# Mutational analysis of a nanobody against a DUF2241 domain-containing protein

The target is a DUF2241 domain-containing protein.

Target sequence: MASPTTTTPPASSGGGGTNLDDLIKTMNPTLDAEEYVFAELSLEAPHFAEFLGAVSKDVKMLFREKEAWTIILPKSAADREGLYYTFPCRQVTLNVHSSLEAVGFLAAITTRLAEKVNVGVNAISGYYHDHLFVPVGKEDAVMEELLSLAAEKA

Starting nanobody, numbered sequentially along the chain: QVQLVETGGGLVQPGGSLRLSCTASGFTFIIHGMNWVRQAPGKGLEWLSSISADGSSTTYADSVKGRFTISRDNAKNTLYLQMNSLQPDDTAVYFCAREAINEFYGVIDYWGQGTQVTVSS

Computed backbone of the complex, before any changes:
């Protein structure tokens, strides 16, 4: 009986290898100066289009859920309009061109932040870039860790 | 800045009428429900009337139903209170008040400075 050769696949080609490392090392994280919040607006709110017109240049995300619209916008705009909101946060942009096909990129980022900073962030994948919404008070620790992670992959 | 400015108060004889106006600025008026509230001398606040953001729904306190009419002109960012058959116990400071968005009933998050209405012979 021939000895079966059961070799572990080379580690160098395990999922997410070189392409993932390239995204991480070039992501160049930047921190937006503005404070944002997650606000809600009723799906039945009257004059929704006029409201969006009043705030549209400042809105970072508009997402329709079964219960309501979720809107990410500056805290000052939410206060001005009397919106109910939560999660005061800052925006970090990962300045790589996300192809939406990038396997494991956000998972690697969010896992690293959970392990090293003990923080949960809210990730939004845009057409061009991924963005992290980081709780106020954690932004400097997150930026430091992202820069460290990128340097590790250089 | 958010502003609500009431006008149209003054002295009126019993049985008379006044129309109060409240001009809104610094926020998106057309998406907020609006209210009128008054405070008589030495008394607490009394809610009088509410109107929905699009103006389609109005409610009134029993004390003013049939005599007062709330309305709004969303093109002018203005809220109105038509007050008829005024009596001395309608004497009060009248406030325009903004409802918070997505609140179920009458949660007020901003108030005007008020306008004095005095009903006396």
């Amino acid at each position: 009986m021939a000895s079966p050769t059961t070799t572990t696949p080379p580690a160098s080609s395990g999922g997410g290898g070189t392409n993932l490392d390239d995204l991480i090392k070039t992501m160049n994280p930047t921190l937006d100066a503005e404070e944002y919040v997650f606000a809600e607006l009723s799906l039945e709110a009257p004059h929704f289009a006029e409201f969006l017109g009043a705030v549209s240049k400042d809105v970072k995300m508009l997402f329709r859920e079964k219960e309501a619209w979720t809107i990410i916008l500056p805290k000052s705009a939410a206060d001005r309009e009397g919106l109910y909101y939560t999660f005061p946060c800052r925006q970090v942009t990962l300045n790589v061109h996300s192809s939406l096909e990038a396997v494991g990129f956000l998972a690697a980022i969010t896992t690293r932040l959970a392990e090293k900073v003990n923080v949960g962030v809210n990730a939004i994948s845009g057409y061009y870039h991924d963005h992290l919404f980081v709780p106020v008070g954690k932004e400097d620790a997150v930026m430091e860790e992202l820069l460290s992670l990128a340097a590790e992959k250089a | 800045q958010v502003q609500l400015v009431e006008t149209g108060g003054g002295l009126v004889q019993p049985g008379g009428s006044l129309r109060l106006s409240c001009t809104a600025s610094g926020f998106t008026f057309i998406i907020h429900g609006m209210n009128w509230v008054r405070q008589a001398p030495g008394k607490g606040l009394e809610w009088l009337s509410s109107i929905s953001a699009d103006g389609s729904s109005t409610t009134y306190a029993d004390s003013v139903k049939g005599r007062f009419t709330i309305s709004r002109d969303n093109a002018k960012n203005t809220l109105y209170l038509q007050m008829n058959s005024l009596q001395p116990d309608d004497t009060a400071v009248y406030f325009c008040a903004r409802e918070a968005i997505n609140e179920f009933y009458g949660v007020i998050d901003y108030w005007g400075q008020g306008t004095q209405v005095t009903v006396s012979s």

All structures and binding effects described here are computed predictions, not measurements.

## 1. Asp109Tyr

Asp109 lies in the binder's CDR3. The starting design, which serves as the first baseline, has no reliable pose on the target, so the residue's contacts are unknown. The predicted verdict on Asp109Tyr is reduced binding. The mutant cannot be placed reliably either, leaving no contacts to explain the loss, and Asp109 stays.

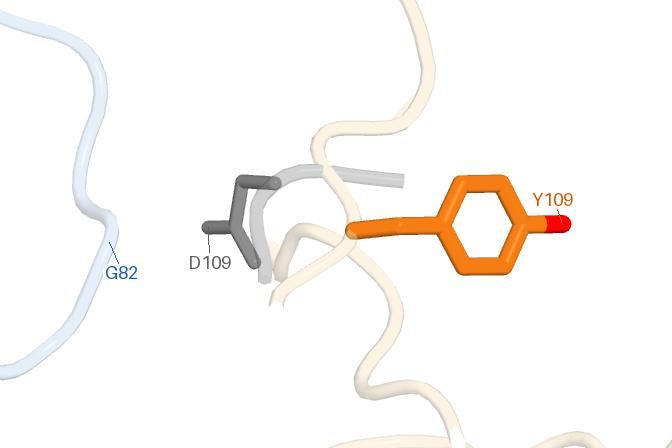
Asp109Tyr is shown with target Gly82, with the old side chain in gray, the new one in orange and the target residue in blue. Here and below, any dashes link polar atoms that lie close in one sampled model; the text goes by what most predictions agree on, which may be fewer bonds.

## 2. Thr28Asn/Ile101Asn

Asparagine replaces Thr28 in CDR1 and Ile101 in CDR3, neither of which has defined contacts in the baseline. When Thr28Asn/Ile101Asn is applied, binding is expected to weaken. The pose remains uncertain, so the cause is unclear, and both mutations are dropped.

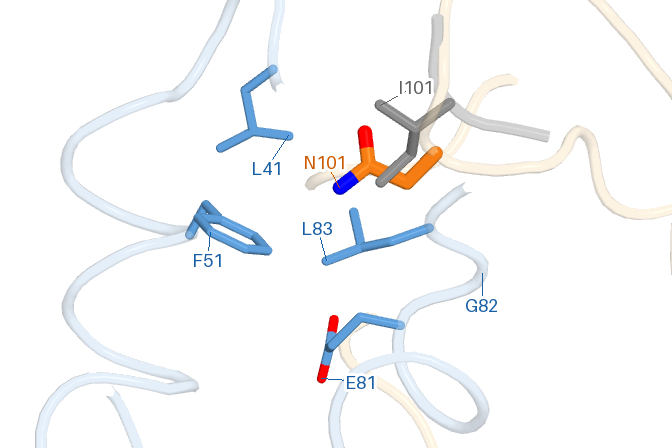
Ile101Asn is shown with target Leu41, Phe51, Glu81, Gly82 and Leu83.

## 3. Asn102Ser/Phe104His

Two CDR3 residues without assignable contacts change: Asn102 becomes a smaller serine and Phe104 a more polar histidine. This mutant is predicted to bind the target far better, and it becomes the baseline.

A defined pose now emerges, in which His104 rests against target Tyr84 and Ser102 grazes target Glu40, Gly82 and Tyr84. Smaller side chains may let CDR3 settle against this surface, although neither mutation can be credited alone.

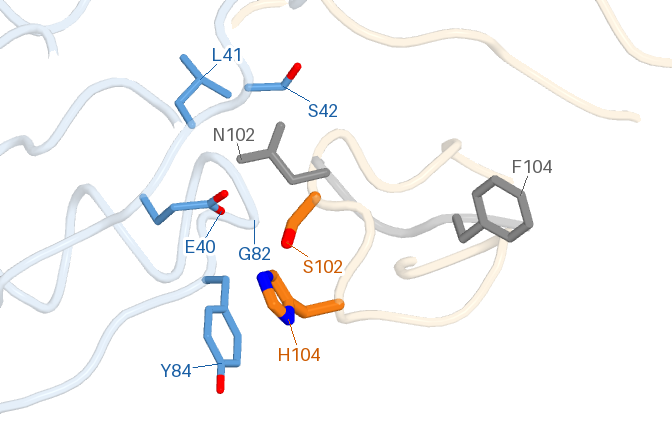
Asn102Ser/Phe104His is shown with target Glu40, Leu41, Ser42, Gly82 and Tyr84.

## 4. Glu103Leu

Leucine replaces Glu103, a CDR3 residue with no lasting contact with the target. Computationally, the binder carrying Glu103Leu binds less favorably than the baseline.

Leu103 meets target Ser42, and binder Ile101 gains a main-chain hydrogen bond with target Gly82. However, binder His104 leaves target Tyr84, and binder Tyr105 loses its packing and hydrogen bond with target Leu83. The mutation appears to rearrange CDR3, though these exchanges alone do not establish why it is unfavorable here. The baseline is unchanged.

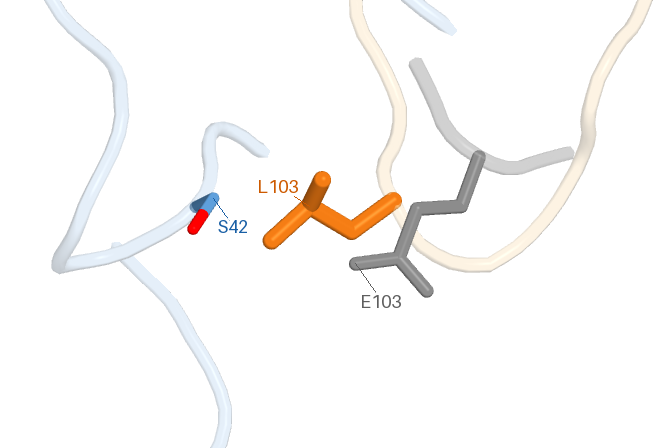
Glu103Leu is shown with target Ser42.

## 5. Tyr105Gly

This mutation removes the side chain of CDR3 Tyr105, which lies across the target's Gly82–Leu83–Tyr84 loop and hydrogen-bonds to the Leu83 backbone. The computed verdict on Tyr105Gly is reduced binding.

Gly105 makes no persistent contact, and new packing between binder Glu103 and target Glu40 does not compensate. Loss of the aromatic ring's broad surface is the likely cause, perhaps compounded by glycine's flexibility. Tyr105 is retained.

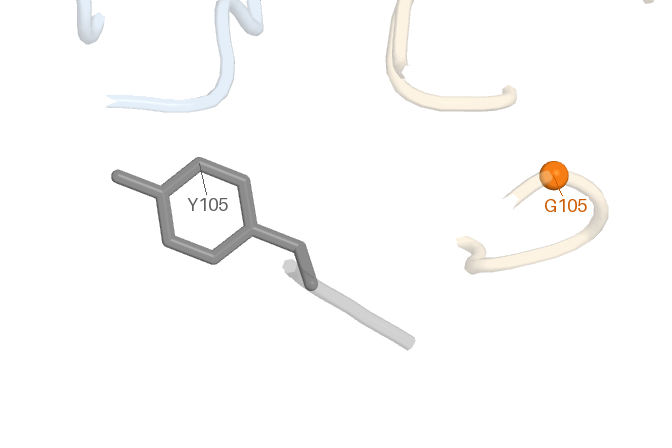
Tyr105Gly is shown with the old binder superimposed on the new pose, where no target residue is near enough to draw.

## 6. Ile31Trp/Asp54Tyr/Glu103His

Aromatic side chains enter all three CDRs. In the baseline, Ile31 in CDR1 sits against target His47 and Phe51, Asp54 in CDR2 just brushes His47, and Glu103 in CDR3 has no stable partner. With Ile31Trp/Asp54Tyr/Glu103His applied, binding is expected to weaken sharply.

The mutant has no dependable pose. Tryptophan may be too bulky for the space Ile31 occupies, but its effect cannot be separated from the other two. None is carried forward.

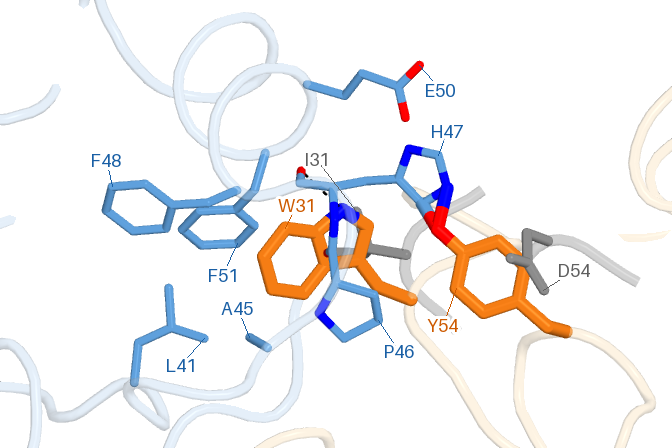
Ile31Trp and Asp54Tyr are shown with target Leu41, Ala45, Pro46, His47, Phe48, Glu50 and Phe51.

## 7. Ala100Leu

Ala100 in CDR3, which makes no consistent contact with the target, becomes a larger leucine. The mutant is predicted to bind much more strongly and becomes the baseline.

Leu100 lies against target Gly82, Leu83 and Tyr84. Elsewhere on the binder, His32 gains packing with target Gly82, Arg98 hydrogen-bonds to the backbone of target Asp79, and Ile101 forms a main-chain hydrogen bond with Gly82. Leucine probably supplies a hydrophobic anchor that alanine is too short to provide.

Binder His104 loses its contact with target Tyr84, and binder Tyr105 its contacts with target Leu83. The same losses accompany Glu103Leu, so they seem tolerable when position 100 covers this loop instead.

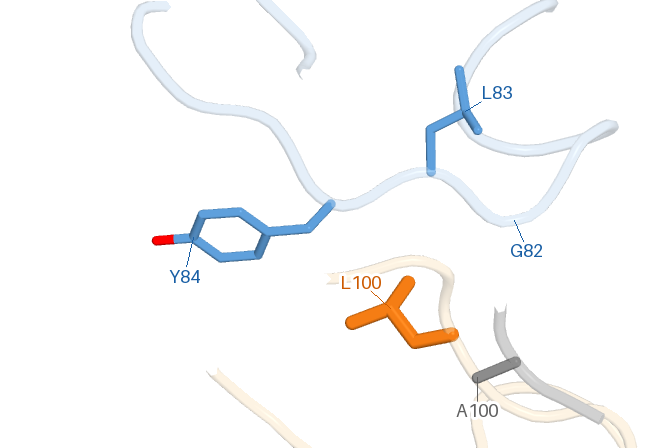
Ala100Leu is shown with target Gly82, Leu83 and Tyr84.

## 8. Phe27Glu/Ser102Met

Phe27 in CDR1 contacts target Glu81, and Ser102 in CDR3 contacts target Tyr84. In the calculations, the binder carrying Phe27Glu/Ser102Met binds far less favorably than the baseline.

No reliable pose remains, so any explanation is tentative. Glu27 could repel target Glu81, and methionine could crowd a site that accommodates serine. Both mutations are discarded.

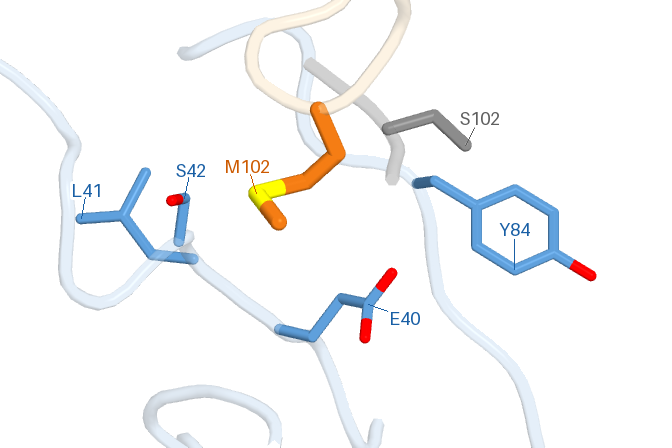
Ser102Met is shown with target Glu40, Leu41, Ser42 and Tyr84, with the mutant superimposed on the earlier design's pose.

## 9. Phe27Asp/Thr28Val/Ile101Tyr

In the baseline's CDR1, Phe27 rests on target Glu81, while Thr28 touches target Phe51 and hydrogen-bonds to Glu81 through both backbone and side chain. In CDR3, Ile101 contacts target Gly82 and Leu83 and pairs its backbone with those of Gly82 and Tyr84. The predicted verdict on Phe27Asp/Thr28Val/Ile101Tyr is greatly reduced binding.

Asp27 puts a negative charge beside target Glu81, and Val28 keeps the backbone bond to that residue but lacks the hydroxyl for the side-chain bond. Tyr101 reaches target Leu41, Ala45, Pro46, Phe51 and Leu83 and hydrogen-bonds to the Pro46 backbone, while its main-chain pairing moves to Glu81. Binder His32 also shifts off target Gly82, and framework Val2 leaves target Arg80.

Charge repulsion and displaced backbone pairing plausibly outweigh the tyrosine's wider reach, although no mutation is isolated. The baseline stands.

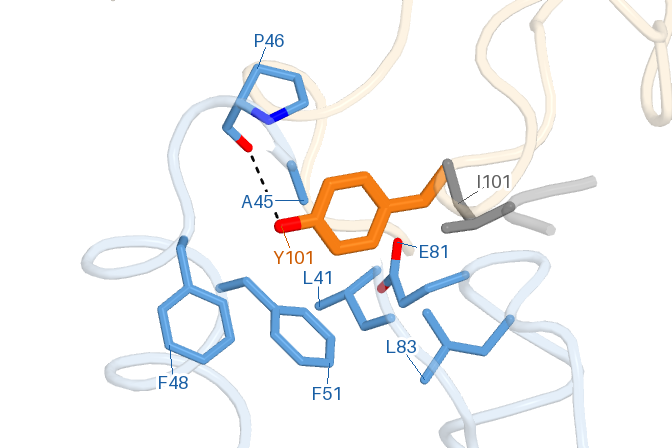
Ile101Tyr is shown with target Leu41, Ala45, Pro46, Phe48, Phe51, Glu81 and Leu83.

## 10. Ile30Met/Glu99Arg/Leu100Phe

Ile30 in CDR1 contacts target His47 and Glu50. In CDR3, Glu99 only skims target Gly82, whereas Leu100 covers Gly82, Leu83 and Tyr84. When Ile30Met/Glu99Arg/Leu100Phe is applied, modelled binding weakens severely.

The binder can no longer be placed with confidence. A rigid ring may not fit the leucine site, and the neighboring charge reversal may disturb CDR3, but no contacts are available to test either idea. None of the mutations is kept.

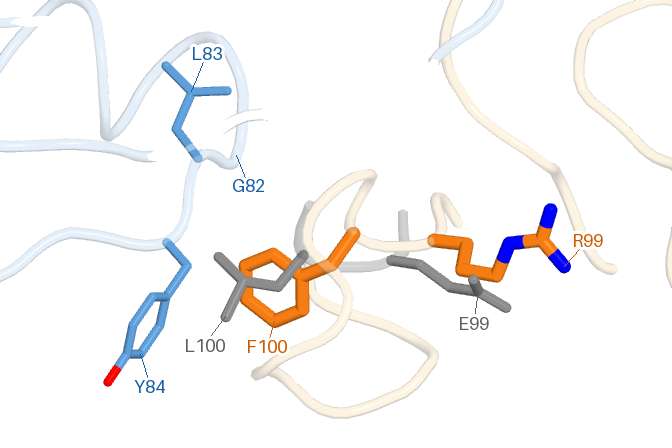
Leu100Phe and Glu99Arg are shown with target Gly82, Leu83 and Tyr84.

## 11. Leu100Pro

Proline replaces binder Leu100, which spans target Gly82, Leu83 and Tyr84. This mutant is predicted to bind the target far worse.

Pro100 touches only Gly82. Binder Arg98 loses its bond to the target Asp79 backbone, and binder His32 trades its Gly82 packing and its bond to the target Glu81 backbone for other contacts with Glu81. Proline's short reach and constrained backbone probably remove the anchor and distort its surroundings. Leu100 stays.

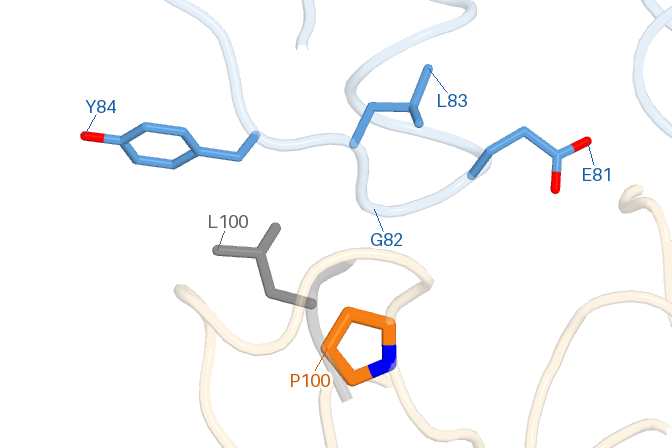
Leu100Pro is shown with target Glu81, Gly82, Leu83 and Tyr84.

## 12. Gly33Ala/Ile101Val/Glu103Leu

Gly33 in CDR1 has no stable target contact. In CDR3, Ile101 touches target Gly82 and Leu83 and makes main-chain bonds with Gly82 and Tyr84, while Glu103 now lies against target Glu40 and Ser42. Computationally, the binder carrying Gly33Ala/Ile101Val/Glu103Leu binds more favorably than the baseline, which it replaces.

Contacts change little. Ala33 remains without a steady partner, Val101 keeps the main-chain bonds and the Leu83 packing, and Leu103 meets the same residues as the glutamate. Removing a negative charge near target Glu40 may help, which would fit the absence of benefit in mutant 4, whose baseline lacks that contact. The gain nevertheless belongs to the three mutations together.

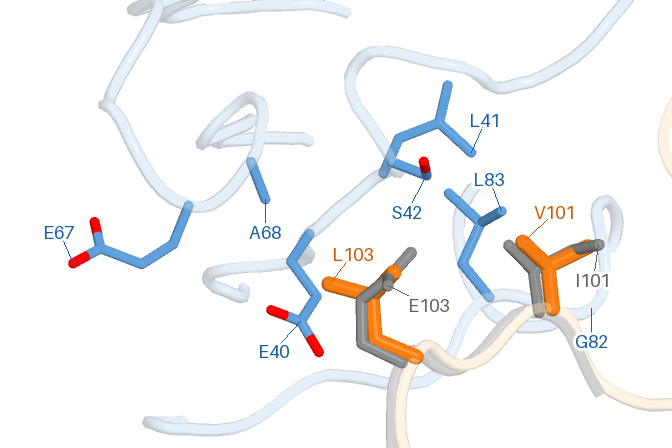
Ile101Val and Glu103Leu are shown with target Glu40, Leu41, Ser42, Glu67, Ala68, Gly82 and Leu83.

## 13. Leu103Ile

Binder Leu103, which rests on target Glu40 and Ser42, is exchanged for its isomer. The modelled verdict on Leu103Ile is essentially unchanged binding. Ile103 contacts the same residues, suggesting that this site is insensitive to where the side chain branches. The baseline keeps Leu103.

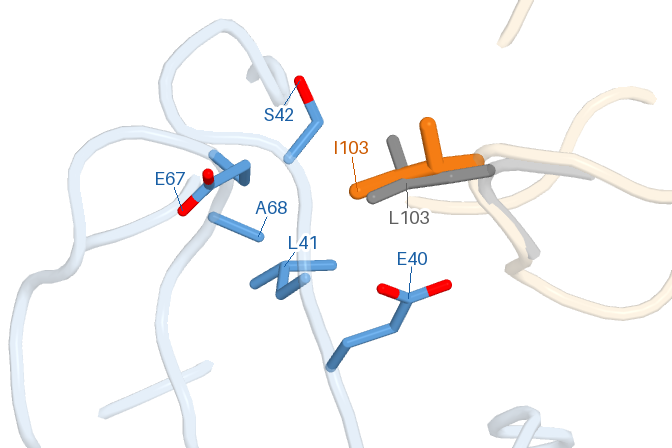
Leu103Ile is shown with target Glu40, Leu41, Ser42, Glu67 and Ala68.

## 14. Leu100Glu

A charged side chain replaces binder Leu100 at its contact with target Gly82, Leu83 and Tyr84. When Leu100Glu is applied, binding is predicted to weaken.

Glu100 still reaches Leu83 and Tyr84 but not Gly82, and binder Tyr105 loses its packing with Tyr84. Glutamate's methylene groups may partly imitate leucine, while its carboxylate is probably costly to hold against this largely nonpolar patch. The mutation is not adopted.

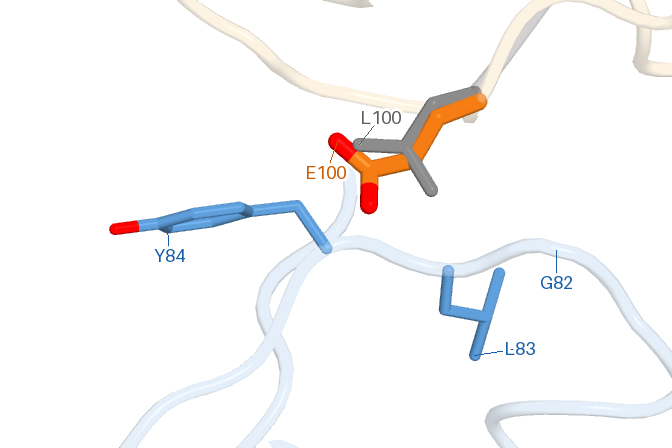
Leu100Glu is shown with target Gly82, Leu83 and Tyr84.

## 15. Ile30Tyr/Leu100Ile/Val101Ile

In the baseline, Ile30 contacts target His47 and Glu50, and Leu100 covers the target's Gly82–Tyr84 loop. Val101 pairs with that loop's backbone and touches Leu83. The Ile30Tyr/Leu100Ile/Val101Ile mutant is expected to bind the target less well.

Tyr30 keeps His47, loses Glu50 and hydrogen-bonds to the backbone of target Phe51. Ile100 loses Gly82, whereas Ile101 adds packing there and preserves the main-chain bonds. Because Glu100 also loses Gly82, a poorer fit at position 100 is plausible, but the other mutations may contribute. The baseline is retained.

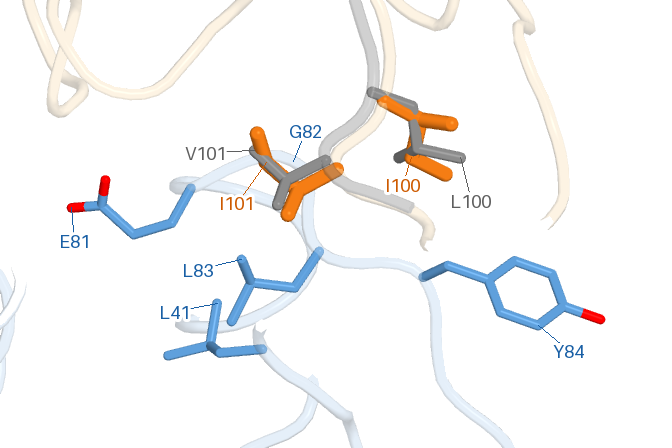
Val101Ile and Leu100Ile are shown with target Leu41, Glu81, Gly82, Leu83 and Tyr84.

## 16. Ser56Gly/Ser57Thr/Tyr105Phe

Ser56 and Ser57 in CDR2 make no sustained target contact, and Tyr105 in CDR3 leans on target Tyr84. Computationally, the binder carrying Ser56Gly/Ser57Thr/Tyr105Phe binds comparably to the baseline.

Gly56 and Thr57 remain unengaged, and Phe105 preserves the Tyr84 contact. In this pose the ring, rather than its hydroxyl, appears to be the useful feature at position 105. The mutations are not carried forward.

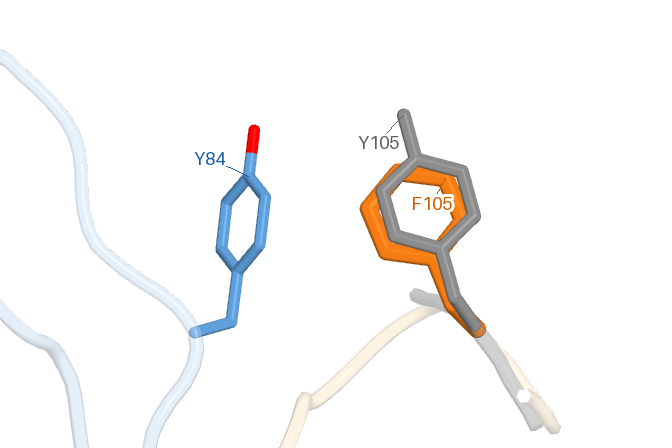
Tyr105Phe is shown with target Tyr84.

## Final design and target preferences

The best design is mutant 12, which carries Gly33Ala/Ala100Leu/Ile101Val/Asn102Ser/Glu103Leu/Phe104His relative to the start. It is predicted to bind far better than the starting nanobody, through a confidently modelled interface.

Final sequence: QVQLVETGGGLVQPGGSLRLSCTASGFTFIIHAMNWVRQAPGKGLEWLSSISADGSSTTYADSVKGRFTISRDNAKNTLYLQMNSLQPDDTAVYFCARELVSLHYGVIDYWGQGTQVTVSS

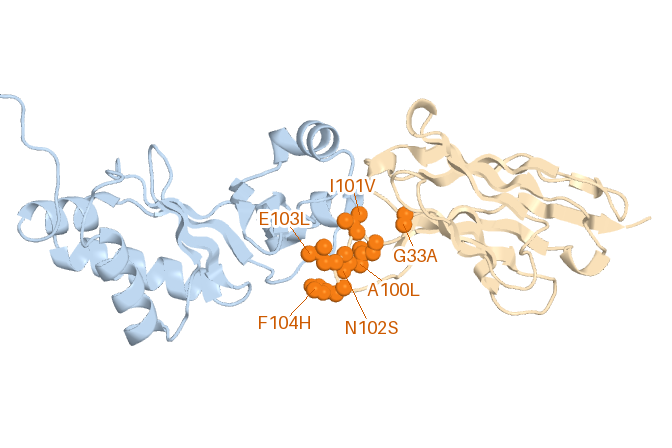
The final complex is shown with the target in pale blue, the binder in pale orange and the side chains that differ from the start as orange spheres.

The predictions favor a binder that grips target Asp79 to Tyr84, where a helix runs into a loop. In CDR3, leucine is the preferred anchor at position 100, outperforming alanine, proline and glutamate in direct comparisons. A compact aliphatic residue at 101 suits the backbone pairing with target Gly82 and Tyr84, and Arg98 hydrogen-bonds to the backbones of target Asp79 and Arg80. A small residue at 102 and an aromatic ring at 105 meet Tyr84. Leucine or isoleucine at 103 covers target Glu40 and Ser42, with binder His104 hydrogen-bonding to Glu40.

In CDR1, the favored design surrounds target Glu81 with the ring of Phe27 and the hydrogen-bonding groups of Thr28 and His32. Hydrophobic Ile30 and Ile31 together cover target His47, Glu50 and Phe51. Framework Val2 touches target Arg80, while CDR2 makes no steady contact.

The predictions disfavor shortening or charging the anchor at 100 and removing the ring at 105. With less certainty, because the evidence comes from combined mutations, they also argue against acidic residues at 27 and bulkier side chains at 31, 100, 101 and 102.